The target was the Arabidopsis thaliana cytochrome b561, DM13 and DOMON domain-containing protein At5g54830.

Target sequence: SSLIGHESEFKMLQHQLRGVFTVVDDCSFRVSRFDMLSGSEVHWWGAMSSDFDNMTNDGFVISDQKLNQTFKNSSFIVRLLGNVTWDKLGVVSVWDLPTASDFGHVLLS

Starting antibody Fv: VH: QVQLQQSGPRLVRPSQTLSLTCAISGDSVSRHTAVWNWIRQSPSRGLEWLGYTFYRSKWYNDYAVSVKSRITVNPDTSRNQFTLQLNSVTPEDTALYYCARGTQHYAFDYWGQGTLVTVSS VL: QSALTQPASVSGSPGQSITISCTGTSSDVGNYNDVSWYQQHPDKAPKVLLYYVSNQPSGVSSRFSGSKSGNTASLTISGLQAEDQADYHCSSYTLSHTLVFGGGTKLTVL

Every structure and binding outcome here was predicted by computation, and none was measured.

## Mutant 1: H:R56→L

The swap replaced H:R56 in CDR-H2 with leucine (H: and L: mark the binder's heavy and light chains, each numbered sequentially; target residues have no prefix). The arginine had lain against L97 and hydrogen-bonded to the backbone of L97 and P98. Put simply, H:R56→L was predicted to make the binder stick far less tightly. No reliable pose emerged, probably because a leucine side chain cannot donate hydrogen bonds to that loop.

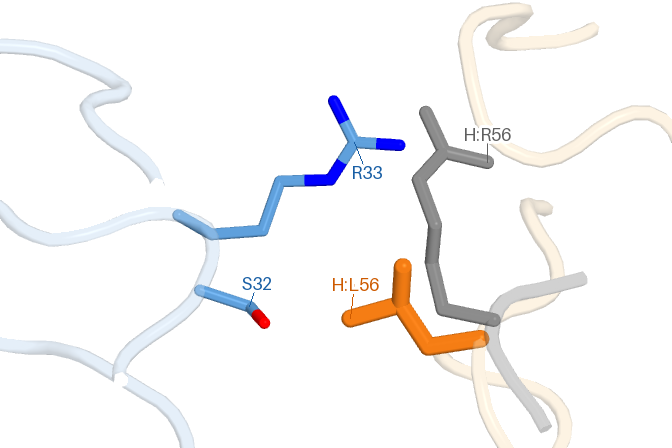
H:R56→L near target S32 and R33, with the old binder overlaid on the new pose (old side chain gray, new orange, target blue). Dashes in these pictures mark polar contacts in a single prediction; the text goes by what most predictions agree on, which may be fewer bonds.

## Mutant 2: H:H32→Y

In CDR-H1, H:H32 had touched T56 and hydrogen-bonded to N57, both helical residues. For predicted binding, H:H32→Y was very harmful. The complex could not be modelled with confidence, which suggested too little room for the larger ring.

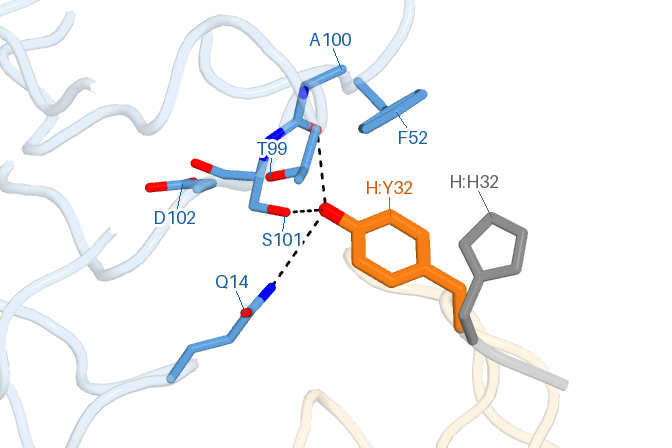
H:H32→Y near target Q14, F52 and T99 to D102, with the old binder overlaid on the new pose.

## Mutant 3: H:H32→N

The same histidine, with its contacts to T56 and N57, was changed to asparagine. The effect on the predicted hold: tighter. This mutant became the incumbent. Asparagine only grazed T56, N57 and A100, and H:Y52 lost its packing against P98, so the contacts did not explain the gain.

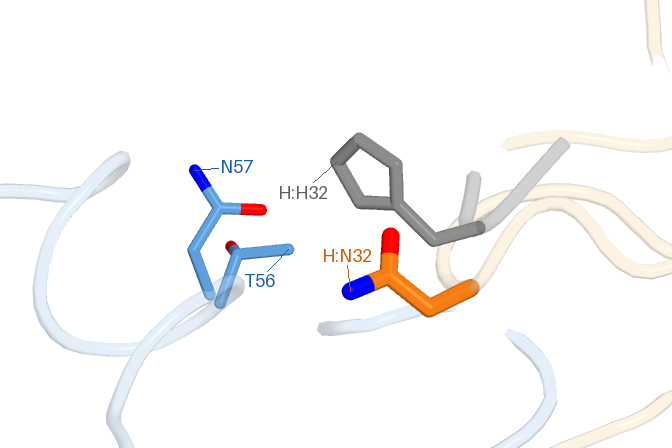
H:H32→N beside target T56 and N57.

## Mutant 4: H:N32→D

Aspartate replaced the asparagine that had skimmed T56, N57 and A100. Compared with the incumbent, the mutant's computed binding was judged far worse. Its placement on the target was uncertain. Since the two side chains are nearly the same size, the likely cause was the negative charge or the loss of the amide donor.

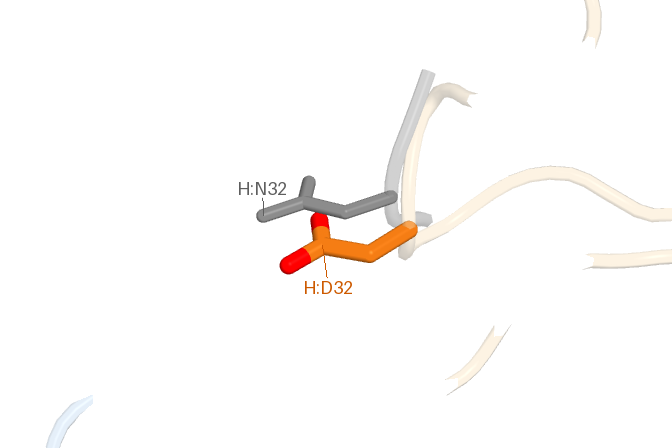
H:N32→D, with the old binder overlaid on the new pose.

## Mutant 5: L:Y52→H

L:Y52 in CDR-L2 had only brushed L13 and Q14. In short, histidine here was expected to make the binder stick much less tightly. No dependable pose was found, and such faint original contacts did not account for so large a loss.

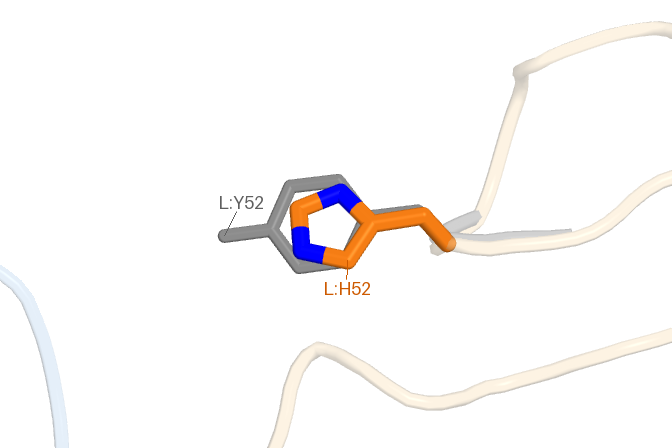
L:Y52→H, with the old binder superimposed on the new pose.

## Mutant 6: L:H97→F

L:H97 in CDR-L3 had rested on S38 and G39, hydrogen-bonding to S38 and the G39 backbone. For modelled binding, the swap to phenylalanine was severely damaging. The new contacts could not be assigned reliably. Phenylalanine kept a ring but lacked the nitrogens, so this polar loop apparently needed a hydrogen-bonding partner.

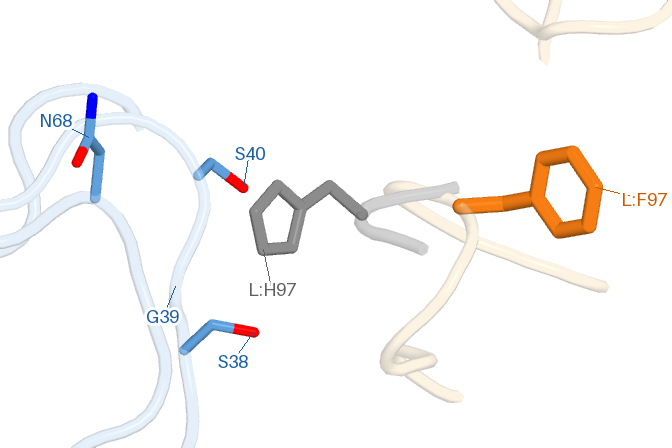
L:H97→F beside target S38, G39, S40 and N68.

## Mutant 7: L:D34→Y

L:D34 in CDR-L1, which had hydrogen-bonded to H15, was changed to tyrosine. The effect on the computed hold: far tighter. The swap joined H:H32→N in the incumbent.

Tyrosine hydrogen-bonded to both Q14 and H15 and laid its ring against H15. In CDR-H3, H:Q104 also gained packing against T99 and a hydrogen bond to its backbone. The longer side chain probably filled space that aspartate had left open while still offering a polar tip.

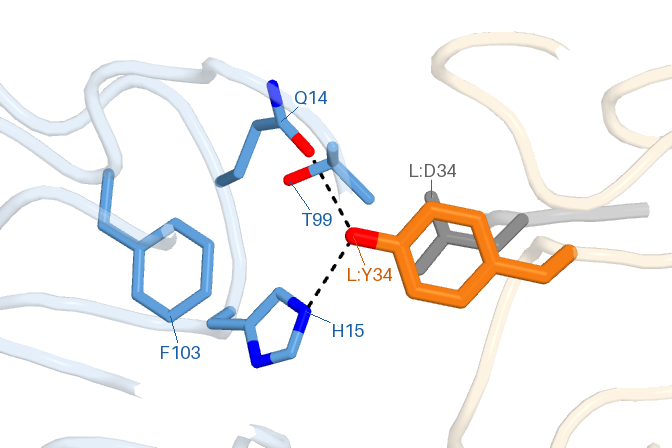
L:D34→Y among target Q14, H15, T99 and F103.

## Mutant 8: H:N32→L

In the new incumbent, H:N32 hydrogen-bonded to N57. Against that design, the leucine mutant's predicted binding was judged about equivalent, and asparagine stayed. Leucine leaned on T56 instead, so nonpolar contact seemingly offset the lost bond. Both residues are neutral and of moderate size, which may have been what this position required.

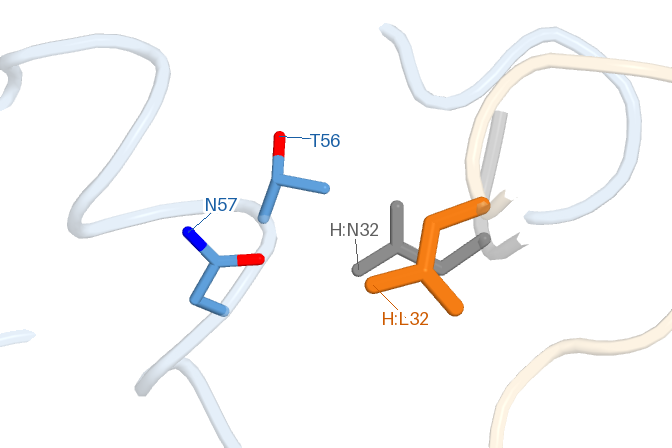
H:N32→L beside target T56 and N57.

## Mutant 9: H:Y52→I

H:Y52 in CDR-H2 had made only glancing contact with S40 and P98. Put simply, isoleucine was predicted to make the binder stick far less tightly. No trustworthy pose resulted. The sparse contacts did not explain this, although the ring may have supported neighboring binder side chains.

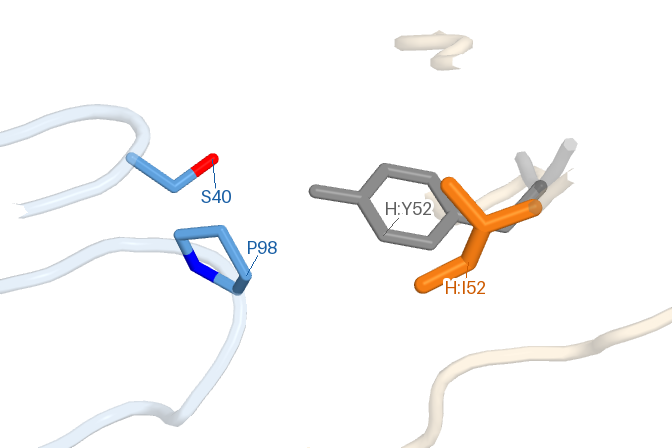
H:Y52→I beside target S40 and P98.

## Mutant 10: H:Y60→R + H:Y106→F

H:Y60 in CDR-H2 had pressed against E41 and L97, while H:Y106 in CDR-H3 had covered P98 and T99 and hydrogen-bonded to S40. For computed binding, the paired swaps were very harmful. The binding geometry was left in doubt. Losing the ring at H:60, the hydroxyl at H:106 or both could have been responsible, and placing a positive charge near E41 evidently did not compensate.

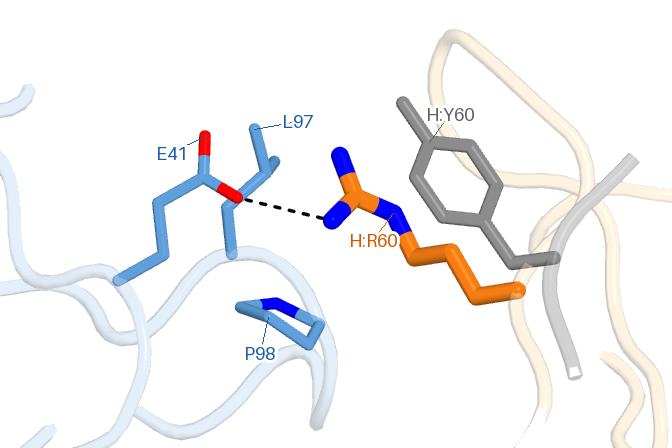
H:Y60→R near target E41, L97 and P98, with the old binder overlaid on the new pose.

## Mutant 11: H:F54→Y + H:Y106→W

Two rings were changed: H:F54 in CDR-H2, which had lain on L97 and P98, and H:Y106, the partner of S40, P98 and T99. The effect on the predicted hold: slightly tighter. Both swaps entered the incumbent.

H:Y54 kept the contacts with L97 and P98, and H:W106 kept those with P98 and T99 but gave up the hydrogen bond to S40. That bond therefore seemed dispensable. Larger aromatic side chains may have covered the loop a little better, but neither swap could be credited alone.

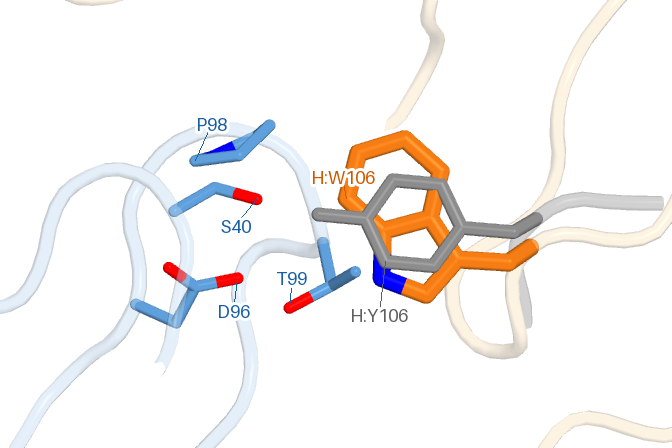
H:Y106→W among target S40, D96, P98 and T99.

## Mutant 12: H:Y54→I + L:L95→I

H:Y54 had spanned L97 and P98, whereas L:L95 in CDR-L3 had scarcely reached L37, S38 and T70. Compared with the incumbent, the double mutant's modelled binding was judged far worse.

H:I54 retained only P98, L:I95 had no lasting contact, and the binder shifted. H:N32 traded its bond to N57 for contact with F52 and T56, H:R56 moved its packing from L97 to A100, and H:V35 left P98. Poorer coverage of L97 may have unsettled the interface, though this pair could not separate the two swaps.

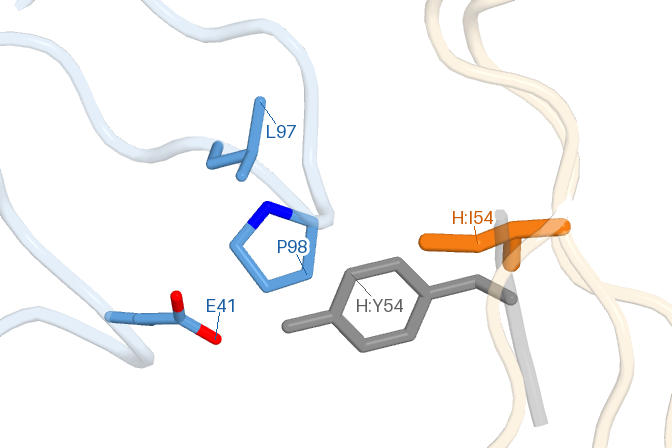
H:Y54→I beside target E41, L97 and P98.

## Mutant 13: H:Y54→I

Here isoleucine replaced the ring over L97 and P98 with no accompanying swap. In short, the binder was expected to stick far less tightly, and no convincing pose formed. This swap alone thus sufficed for a large loss. As phenylalanine and tyrosine had both served, the loop probably favored a flat ring, a common partner for proline.

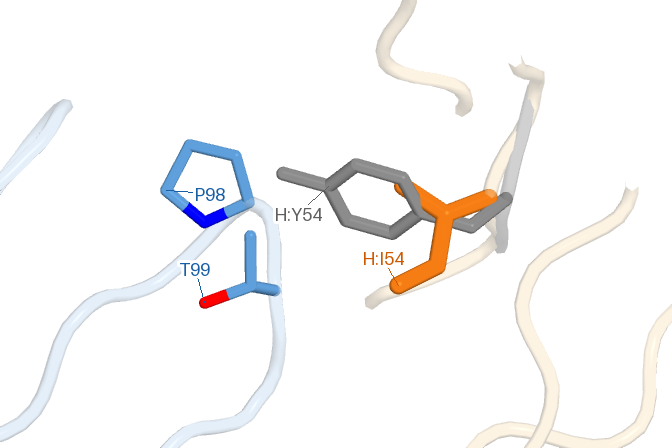
H:Y54→I near target P98 and T99, with the old binder overlaid on the new pose.

## Mutant 14: L:Y32→T

L:Y32 in CDR-L1 had nestled against H15 and L37 and hydrogen-bonded to the S38 backbone. For predicted binding, threonine was highly detrimental. It made no consistent target contact, and the binder moved. H:N32 exchanged its bond to N57 for one to D53 and contact with T56, while H:Y52 bonded to E41. H:V35 lost P98, and H:Y60 lost E41. Threonine was presumably too short to bridge the two target loops.

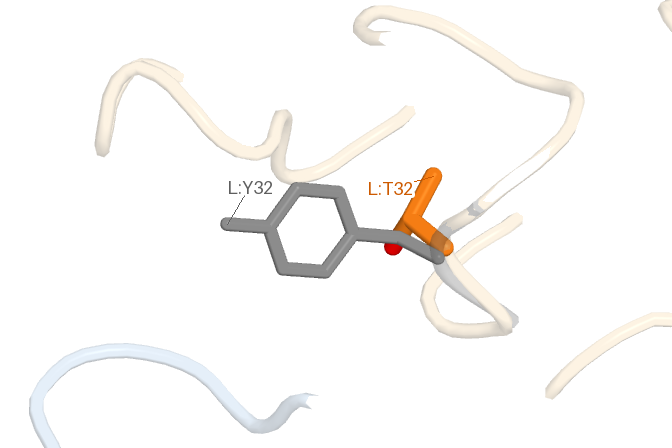
L:Y32→T, with the old binder superimposed on the new pose.

## What the predictions favored

The best design was mutant 11, carrying H:H32→N + H:F54→Y + H:Y106→W + L:D34→Y. Its predicted binding was far better than that of the start, and its interface was modelled with confidence.

Final sequence: VH: QVQLQQSGPRLVRPSQTLSLTCAISGDSVSRNTAVWNWIRQSPSRGLEWLGYTYYRSKWYNDYAVSVKSRITVNPDTSRNQFTLQLNSVTPEDTALYYCARGTQHWAFDYWGQGTLVTVSS VL: QSALTQPASVSGSPGQSITISCTGTSSDVGNYNYVSWYQQHPDKAPKVLLYYVSNQPSGVSSRFSGSKSGNTASLTISGLQAEDQADYHCSSYTLSHTLVFGGGTKLTVL

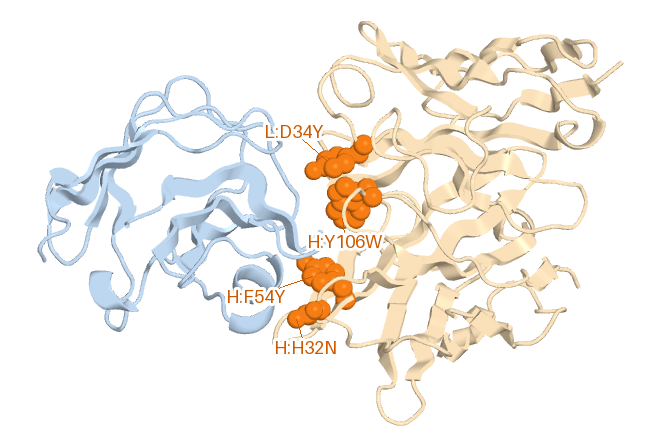
The whole final complex, with the target pale blue, the binder pale orange and side chains that differ from the start as orange spheres.

Around the target loop from L97 to T99, the predictions favored aromatic rings at H:54 and H:106, probably also at H:60, with arginine at H:56 bonding to the backbone. The loops at Q14 to H15 and L37 to S40 suited rings that could both pack and hydrogen-bond: tyrosines at L:32 and L:34, and histidine at L:97. Beside T56 and N57, H:32 did best with a neutral, medium-sized residue, either asparagine or leucine.

The predictions argued against tyrosine or aspartate at H:32, against nonpolar replacements for H:R56 or L:H97, and against trading interface rings for short branched side chains. They also favored keeping H:Y52 and L:Y52, however little those tyrosines touched the target.